The target is an M48 family metallopeptidase from Bacteroidota, possibly a single domain of it.

Target sequence: WYIARATILFNKLFEEQFYLFKRFTLEKPILQIKKMEKRWGSCTPQQKIILNPELIKAPVVCINYVILHELCHLVHHNHSKSFYRLLENFMPDWQKYKQLLETKMA

Starting antibody Fv: VH: EVQLVESGGGLVQPGGSLRLSCAASGYTFSKKPLHWVRQAPGKGLEWVGMIFPLIDFTRFNPNFKDRFTISADTSKNTAYLQMNSLRAEDTAVYYCATIRLITDTFAYWGQGTLVTVSS VL: DIQMTQSPSSLSASVGDRVTITCKSSQSLLLSAGNKNPLAWYQQKPGKAPKLLIYWASSLQSGVPSRFSGSGSGTDFTLTISSLQPEDFATYYCQQNYESLDTFGQGTKVEIK

Predicted complex (target, then binder):
């Protein structure tokens, strides 16, 4: 049930965020919604972005942070300085939303 | 204010090579993609390619068959278009342009530099 | 790739006239979110670089006179100049930035008289 609602919202937000990244990938990543035990999002080597449906409970800004975080993995596989420079370029306040997500969803 | 200044255009023979420069100022050079767009005499605009210096990422219009490469020197706030195996149809004014990130539109353009490929 | 076709190729008009230029894309430019069309309009005067007029099909770029407007969605787009001024004598281009490969219309030359 809430997976259906998450599917609608997450696809909408994913499309909006991917538009900013369309030039940095050869192909558009596949969005998958799948419950995960210890993660809000994941990016596979096959360019699949997986979002935890439990994110539907979070504010939209936090969902956008998770999506953007996973989109940055299309360019930088690990959490290097280059990864965070890219993330900060698109979302300067990302740490605020990461903390909000951790606090509200703990 | 954002300013882009192209240089390096000129006359070159078919099969030759030429490197264009785009000097950028008025913004953080590494944080925005820089694009090359060309216009043949009396013709429309054609996107050539781009570099995003922050991540050293390039993308090209497939019509250029790997004859062109784009690079940047962030210490000089300068992007380069290396053109090899030039043909008569490459005769054009070459512009560099940068975008607004949110809209991905060419809001800032240089004055252009003319490349003439003729025997 | 997405082809952009402008109509007409050229037109002649008098100062004060309402001018309409159309742009057609070979596929829909409407983002799946349903509220944006990545289409831009540019003005280019002889010997000058293009100047951005309109983004997202209908949003006016800062510093562009309000007599310029854009409309349309999907595949059909229009640039309108409500009252042509002498400085509007130029060539106009539409451009899609829906995908990573940018393409431009062939241009519409607006001539006065």
């Amino acid at each position: 049930w809430y997976i259906a609602r998450a599917t609608i919202l997450f696809n909408k937000l994913f499309e909006e965020q991917f538009y900013l990244f369309k030039r940095f990938t050869l192909e558009k990543p596949i969005l998958q919604i799948k419950k995960m035990e210890k993660r809000w999002g994941s990016c596979t080597p096959q360019q699949k972005i997986i979002l935890n449906p439990e994110l539907i409970k979070a504010p939209v800004v936090c969902i956008n942070y998770v999506i953007l975080h996973e989109l940055c993995h299309l360019v930088h596989h690990n959490h290097s300085k280059s990864f965070y420079r890219l993330l900060e370029n698109f979302m300067p306040d990302w740490q605020k939303y990461k903390q909000l997500l951790e606090t509200k969803m703990a | 204010e954002v300013q882009l200044v192209e240089s390096g255009g000129g006359l070159v023979q078919p099969g030759g090579s030429l490197r264009l420069s785009c000097a950028a100022s008025g913004y953080t050079f590494s944080k925005k993609p820089l694009h090359w767009v060309r216009q043949a005499p009396g013709k429309g605009l054609e996107w050539v390619g781009m570099i995003f210096p922050l991540i050293d990422f390039t993308r090209f219009n497939p019509n250029f068959k790997d004859r062109f490469t784009i690079s940047a020197d962030t210490s000089k706030n300068t992007a380069y278009l290396q053109m090899n195996s030039l043909r008569a149809e490459d005769t054009a004014v070459y512009y560099c342009a940068t975008i607004r990130l949110i809209t991905d539109t060419f809001a800032y353009w240089g004055q252009g530099t003319l490349v003439t490929v003729s025997s | 790739d997405i082809q952009m076709t402008q109509s007409p190729s050229s037109l002649s008009a008098s100062v004060g006239d309402r001018v309409t230029i159309t742009c057609k894309s070979s596929q829909s430019l409407l983002l799946s979110a349903g509220n944006k069309n990545p289409l831009a309009w540019y003005q280019q005067k002889p010997g000058k670089a293009p100047k951005l007029l309109i983004y997202w099909a209908s949003s006016l770029q800062s510093g562009v006179p309000s007599r310029f407007s854009g409309s349309g969605s999907g595949t059909d787009f229009t640039l309108t100049i409500s009252s042509l001024q002498p400085e509007d004598f130029a060539t106009y281009y539409c451009q899609q930035n829906y995908e990573s490969l940018d393409t431009f219309g062939q241009g519409t030359k607006v001539e006065i008289k």

All structures and binding outcomes here come from computational prediction, and none has been measured.

Design 1. What happens to the starting design, the first baseline, on changing L:proline 38 to valine in CDR-L1? (H: and L: mark the binder's heavy and light chains, each numbered sequentially; target residues have no prefix.)

Result: Predicted affinity is essentially unchanged. Proline and valine both rest against Tyr19 on a target helix, and either small nonpolar side chain seems adequate. The baseline stays.

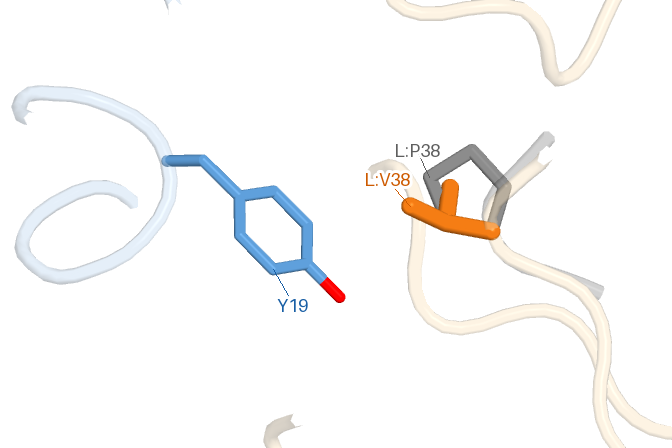
L:proline 38 to valine beside Tyr19, with the old side chain in gray, the new one in orange and the target in blue. Only one of the repeated predictions is pictured each time, with dashes for its possible hydrogen bonds; a bond that most other predictions lack is treated as absent in the text.

Design 2. What is the effect of H:aspartate 104 to leucine in CDR-H3?

Result: The design is predicted to bind worse. H:Asp104 forms salt bridges with Lys22 and Arg23 and lies against Tyr19. Leucine keeps only the Tyr19 contact, probably a poor trade beside these positive charges. The aspartate stays.

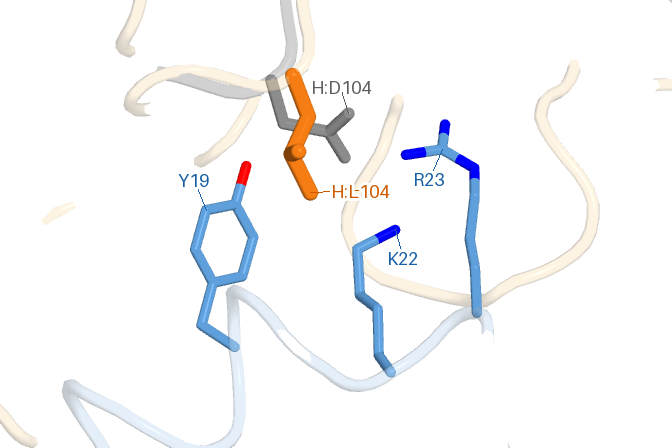
H:aspartate 104 to leucine, with Tyr19, Lys22 and Arg23.

Design 3. What if H:aspartate 104 to leucine is paired with its neighbor, H:threonine 103 to tyrosine?

Result: This also scores below the baseline. Position H:103 hydrogen-bonds to Tyr19 through its backbone, which tyrosine does as threonine did. H:Leu104 now touches Tyr19, Leu20 and Lys22, but the salt bridges are again missing, a likely cause of the decline. Neither replacement is kept.

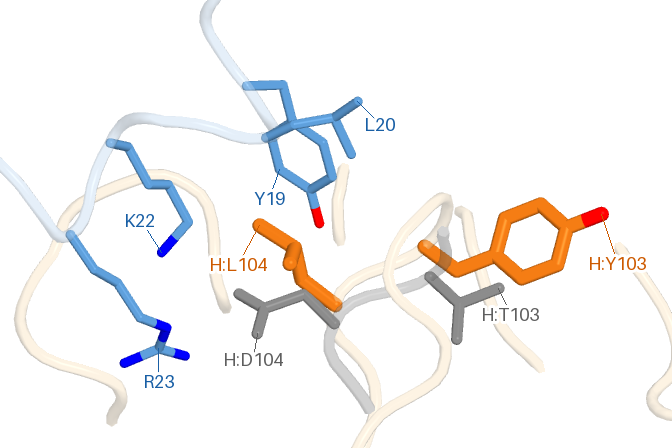
H:aspartate 104 to leucine and H:threonine 103 to tyrosine, with Tyr19, Leu20, Lys22 and Arg23.

Design 4. How does the binder respond to H:isoleucine 55 to tryptophan in CDR-H2, plus L:serine 32 to lysine in CDR-L1?

Result: Predicted affinity decreases sharply, and the binder cannot be placed reliably on the target. In the baseline, H:Ile55 nestles among Phe24, Val75, His76 and Leu86, while L:Ser32 hydrogen-bonds to Glu15. Tryptophan may be too bulky for that niche, though the lysine could equally be responsible. Both are discarded.

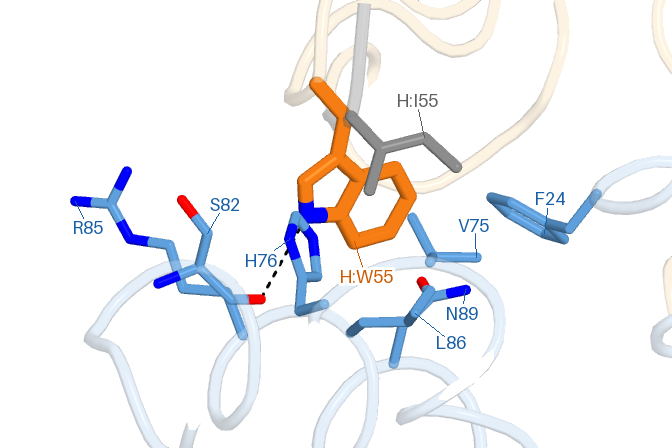
H:isoleucine 55 to tryptophan, with target residues including Phe24, Val75, His76 and Leu86.

Design 5. What follows from H:lysine 31 to leucine in CDR-H1, with H:phenylalanine 57 to tyrosine and H:arginine 59 to threonine in CDR-H2?

Result: A weaker binder is expected. H:Leu31 preserves lysine's contacts with Asn89. H:Tyr57 stays on Phe24 and adds a hydrogen bond to its backbone, but leaves Arg23. The short H:Thr59 loses arginine's hydrogen bonds to the backbone of Arg23 and Thr25, a plausible cost that is not tested alone. The baseline is unchanged.

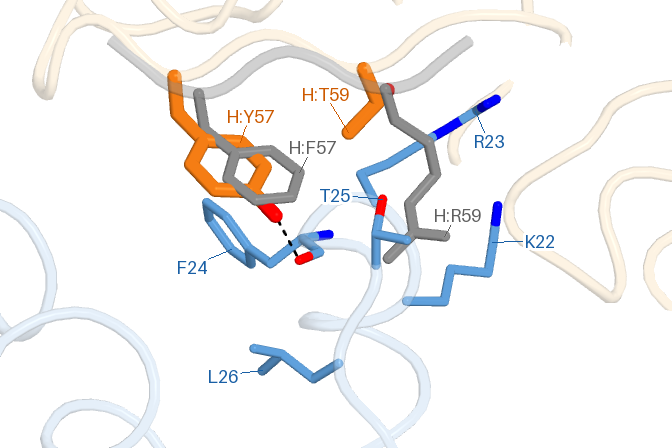
H:phenylalanine 57 to tyrosine and H:arginine 59 to threonine, with target residues Lys22 through Leu26.

Design 6. What does L:glycine 34 to leucine do in CDR-L1?

Result: The design is predicted to bind better. Glycine has no side chain and makes no lasting target contact, whereas leucine lies against Glu15 and Glu16. Even charged residues have nonpolar stems, and covering them probably helps here, although some heavy-chain contacts with Phe24, Val75 and Leu86 lapse. This becomes the baseline.

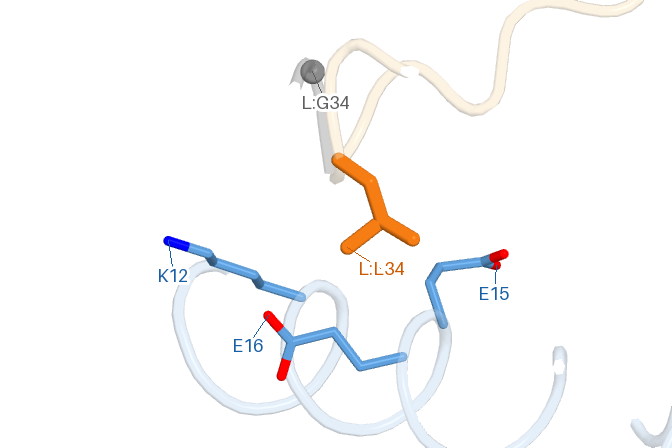
L:glycine 34 to leucine, with Lys12, Glu15 and Glu16.

Design 7. What comes of H:leucine 54 to methionine in CDR-H2 and L:glutamate 99 to aspartate in CDR-L3?

Result: The pair scores about level with the baseline. Methionine covers Arg85 and Asn89 as leucine does. L:Glu99 only grazes Lys22, and aspartate gains a backbone hydrogen bond to it. Both replacements preserve the original chemical character, and neither is carried forward.

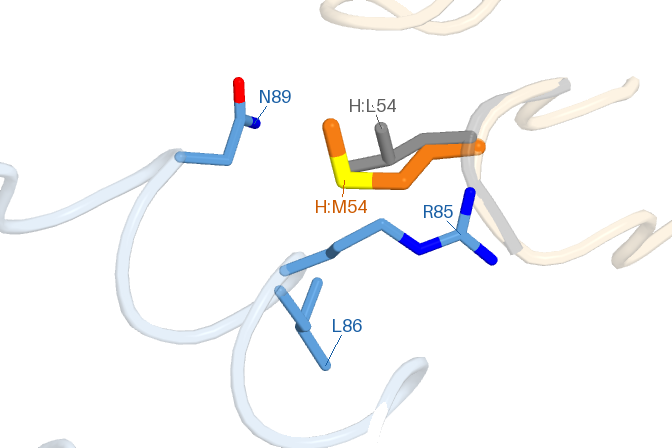
H:leucine 54 to methionine, with Arg85, Leu86 and Asn89.

Design 8. What happens with H:phenylalanine 52 to leucine and H:phenylalanine 57 to leucine in CDR-H2, together with L:leucine 31 to glutamate in CDR-L1?

Result: The design is predicted to bind far worse, with no dependable bound arrangement. In the baseline both phenylalanines meet Phe24, H:Phe52 also reaches Leu86, and L:Leu31 lies on Tyr19. Shrinking the rings could loosen one hydrophobic patch, while glutamate puts a charge on another. The effects cannot be separated, and all are dropped.

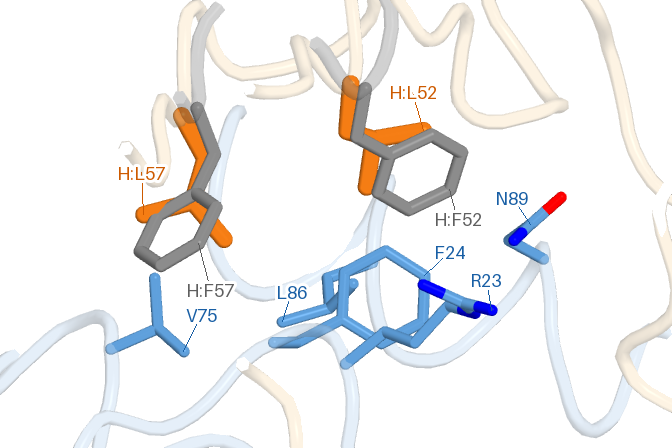
H:phenylalanine 52 to leucine and H:phenylalanine 57 to leucine, with Arg23, Phe24, Val75, Leu86 and Asn89.

Design 9. How do H:arginine 59 to tryptophan and L:leucine 34 to glycine affect the baseline?

Result: Predicted affinity decreases greatly. Tryptophan retains arginine's contact with Leu26 but not its hydrogen bonds to the backbone of Arg23 and Thr25. Glycine gives up the packing on Glu15 and Glu16, undoing design 6. That reversal probably explains part of the drop, and the lost bonds may add to it. The baseline holds.

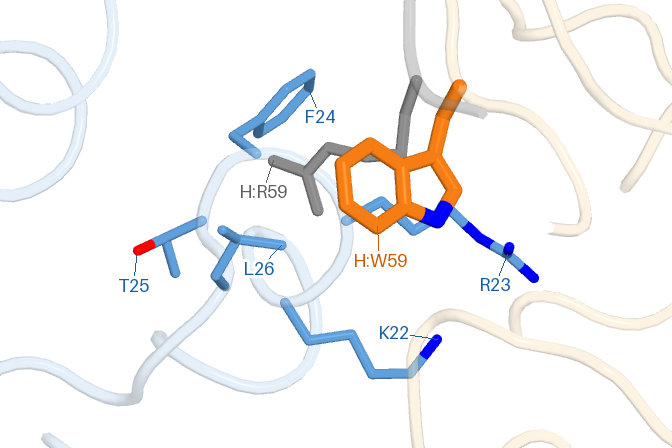
H:arginine 59 to tryptophan, with target residues Lys22 through Leu26.

Design 10. What is the outcome of L:leucine 31 to phenylalanine and L:alanine 33 to tyrosine, both in CDR-L1?

Result: This is expected to be a stronger binder. L:Leu31 touches only Tyr19, while phenylalanine spans Glu15, Phe18 and Tyr19. L:Ala33 touches only Glu15, while tyrosine extends to Asn11 and Lys12 and bonds to Glu15 through its backbone. Nearby, L:Trp56 gains a hydrogen bond to Tyr19. Broader coverage of the helix likely outweighs the hydrogen bonds lost elsewhere. Both replacements enter the baseline.

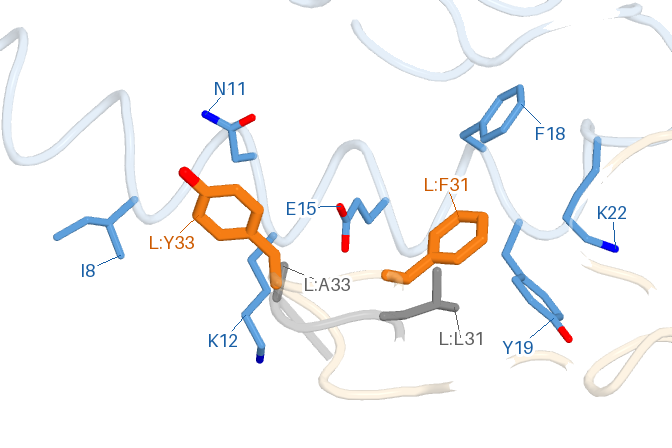
L:alanine 33 to tyrosine and L:leucine 31 to phenylalanine, with target residues including Asn11, Lys12, Glu15, Phe18 and Tyr19.

Design 11. What about L:tyrosine 33 to glutamate alone?

Result: It scores far below the baseline. The tyrosine's contacts with Asn11, Lys12 and Glu15 disappear, and the glutamate ends up only skimming Val75 and His76, implying that the modelled binder has shifted. Losing the ring and bringing a negative charge toward Glu15 may both contribute. Tyrosine stays.

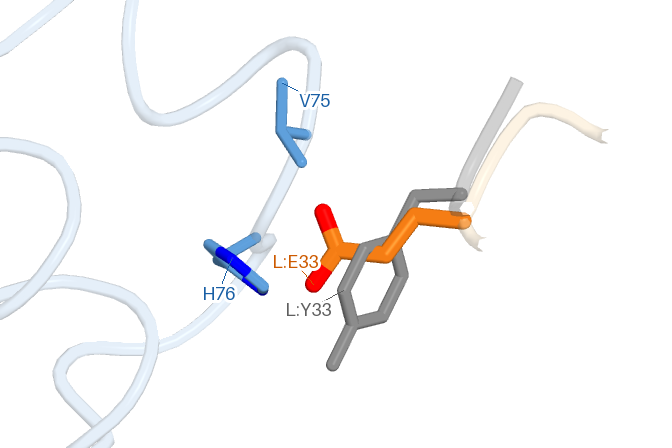
L:tyrosine 33 to glutamate, with Val75 and His76 and the old binder laid onto the new pose.

Design 12. What results from H:threonine 103 to glutamate, L:phenylalanine 31 to tyrosine and L:tyrosine 33 to proline?

Result: A much weaker binder is expected. H:Glu103 loses the backbone hydrogen bond to Tyr19. L:Tyr31 keeps Tyr19 and hydrogen-bonds to Glu15 but leaves Phe18. L:Pro33 touches only Glu15, and the backbone bonds from L:33 and L:34 to that residue vanish. Proline has no backbone NH to donate and may distort the loop, but the other replacements could share the cost. None is retained.

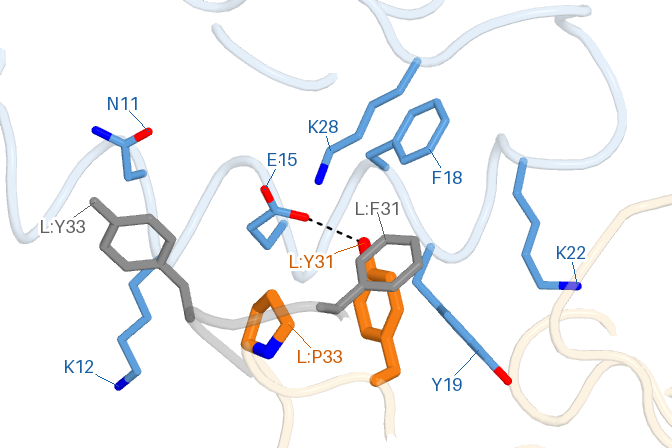
L:phenylalanine 31 to tyrosine and L:tyrosine 33 to proline, with target residues including Asn11, Lys12, Glu15, Phe18 and Tyr19.

Design 13. How does the binder fare with L:tyrosine 33 to alanine and L:leucine 34 to valine, plus L:tyrosine 98 to asparagine in CDR-L3?

Result: It is predicted to bind worse. The backbone bonds to Glu15 survive, but L:Ala33 no longer reaches Lys12, and L:Val34 trades packing on Glu15 for Lys12. L:Trp56 also loses Tyr19. Position L:98 hardly meets Lys22 in either form, so the smaller CDR-L1 side chains are the likelier cause. The baseline remains design 10.

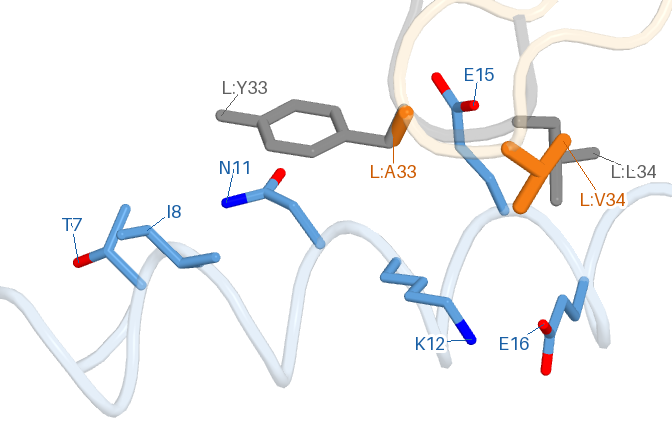
L:tyrosine 33 to alanine and L:leucine 34 to valine, with target residues including Asn11, Lys12, Glu15 and Glu16.

Design 14. What is the effect of H:proline 33 to phenylalanine in CDR-H1, with L:tyrosine 98 to leucine and L:glutamate 99 to tyrosine in CDR-L3?

Result: Predicted affinity increases. H:Pro33 has no persistent contact in the baseline, whereas phenylalanine settles against Arg23 and Phe24. L:Glu99 sits at the fringe of the interface, but tyrosine lies against Phe18 and the loop residues Leu26, Glu27 and Lys28, hydrogen-bonding to the Lys28 backbone. L:Leu98 remains peripheral. The new rings probably supply the gain, in unknown shares. All three replacements join the baseline.

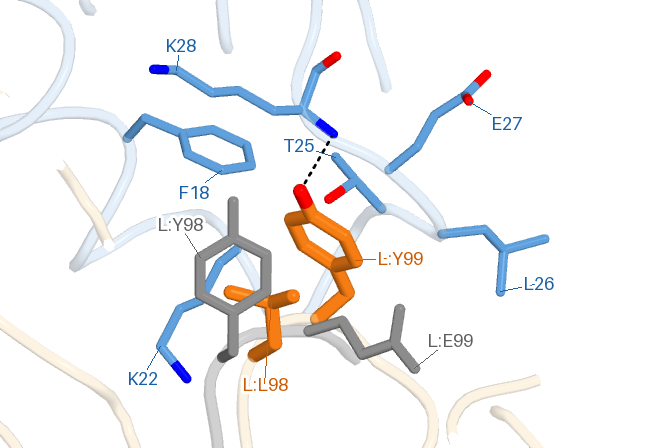
L:glutamate 99 to tyrosine and L:tyrosine 98 to leucine, with Phe18, Lys22 and Thr25 through Lys28.

Design 15. What does H:aspartate 104 to histidine do?

Result: Predicted affinity holds roughly steady. The salt bridges to Lys22 and Arg23 go, but histidine packs against both and against Tyr19. It also hydrogen-bonds to the Tyr19 backbone and, through its own backbone, to Arg23. These polar contacts, which leucine lacked, may compensate, so a negative charge appears not to be essential. Aspartate remains in the baseline.

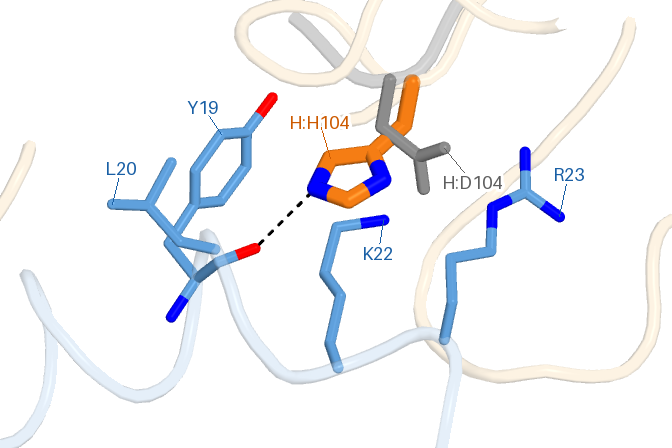
H:aspartate 104 to histidine, with Tyr19, Leu20, Lys22 and Arg23.

Design 16. What follows from H:aspartate 104 to tyrosine, with L:asparagine 97 to glutamine and L:tyrosine 99 to aspartate in CDR-L3?

Result: The design scores far below the baseline. H:Tyr104 exchanges the salt bridges for packing on Tyr19, Leu20, Lys22 and Arg23 and a hydrogen bond to the Leu20 backbone. L:Gln97 keeps the backbone bond to Lys22. L:Asp99 abandons Phe18 and the Leu26 to Lys28 loop, a likely major loss, although the change at H:104 may also hurt. All are set aside.

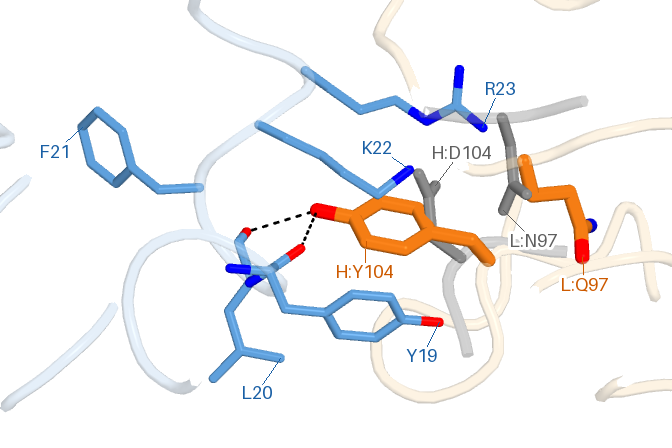
H:aspartate 104 to tyrosine and L:asparagine 97 to glutamine, with target residues Tyr19 through Arg23.

Design 17. What happens with L:asparagine 97 to tyrosine?

Result: The design is predicted to bind about as well as the baseline. Like asparagine and glutamine, tyrosine bonds to Lys22 through its backbone, which may be why the side chain matters little. Asparagine stays.

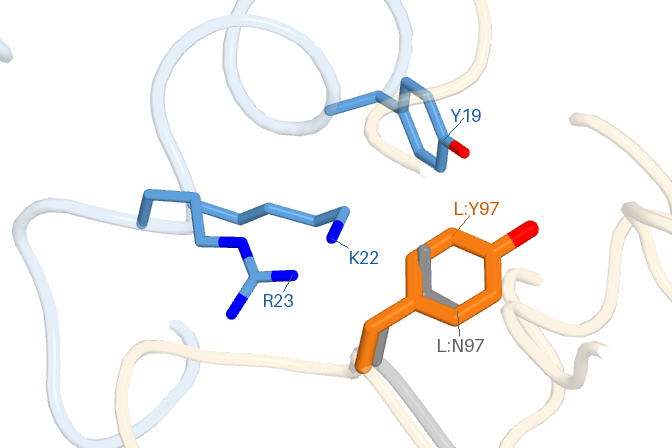
L:asparagine 97 to tyrosine, with Tyr19, Lys22 and Arg23.

Design 18. What comes of H:histidine 35 to glutamine in CDR-H1 and H:leucine 54 to tyrosine in CDR-H2?

Result: Predicted affinity decreases. The histidine ring lies against Arg23, which glutamine scarcely reaches. H:Tyr54 keeps leucine's contacts with Arg85 and Asn89 and adds a backbone hydrogen bond to Arg85. Reduced packing around Arg23 is the more evident explanation, though neither replacement is tested alone. Neither is kept.

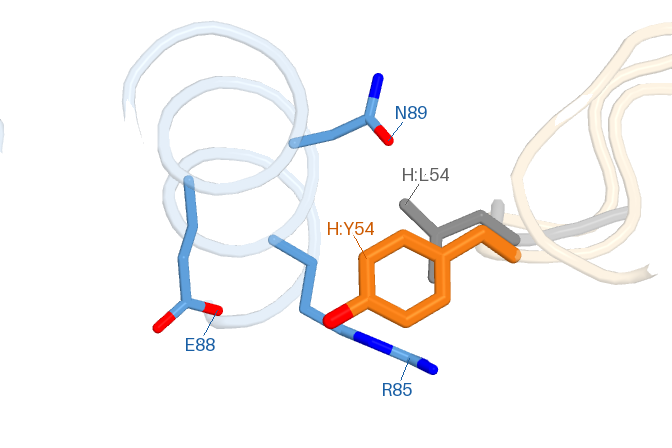
H:leucine 54 to tyrosine, with Arg85, Glu88 and Asn89.

Design 14 is the best overall and is predicted to bind far better than the start, with a confidently modelled interface. It carries H:Phe33, L:Phe31, L:Tyr33, L:Leu34, L:Leu98 and L:Tyr99.

Final sequence: VH: EVQLVESGGGLVQPGGSLRLSCAASGYTFSKKFLHWVRQAPGKGLEWVGMIFPLIDFTRFNPNFKDRFTISADTSKNTAYLQMNSLRAEDTAVYYCATIRLITDTFAYWGQGTLVTVSS VL: DIQMTQSPSSLSASVGDRVTITCKSSQSLLFSYLNKNPLAWYQQKPGKAPKLLIYWASSLQSGVPSRFSGSGSGTDFTLTISSLQPEDFATYYCQQNLYSLDTFGQGTKVEIK

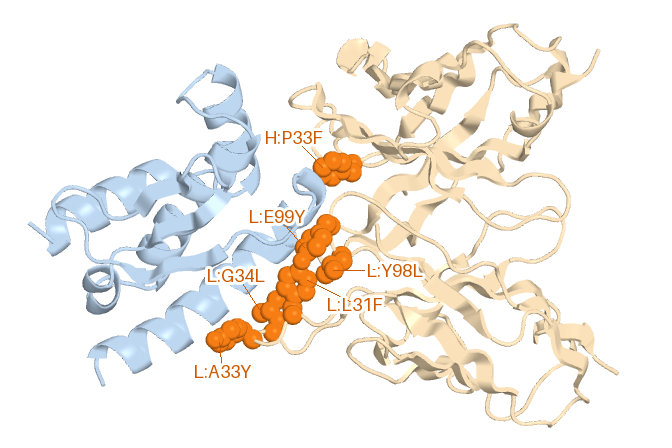
The final complex, with the target in pale blue, the binder in pale orange and side chains that differ from the start as orange spheres.

For this target, the predictions favor large aromatic or aliphatic side chains along the helix from Asn11 to Tyr19: phenylalanine at L:31, tyrosine at L:33 and leucine at L:34, with the loop backbone free to bond to Glu15. They also favor a tyrosine at L:99 that spans Phe18 and the Leu26 to Lys28 loop.

Around Lys22 and Arg23, the favored designs combine polar partners with rings. L:Asp102 pairs with Arg23, H:104 takes aspartate or a hydrogen-bonding histidine, and H:Phe33 and H:His35 lie against the arginine. The patch formed by Phe24, Val75 and Leu86 is served by H:Phe52, H:Phe57 and H:Ile55, with H:Arg59 alongside at Leu26. Positions L:38 and L:97 tolerate the alternatives tried.

The clearest things to avoid are glutamate at L:33, glycine at L:34 and leucine at H:104. On the less certain evidence of combined replacements, the predictions also disfavor proline at L:33, aspartate in place of L:Tyr99, tryptophan at H:55, smaller residues at H:52 and H:57, and the loss of H:Arg59 or H:His35.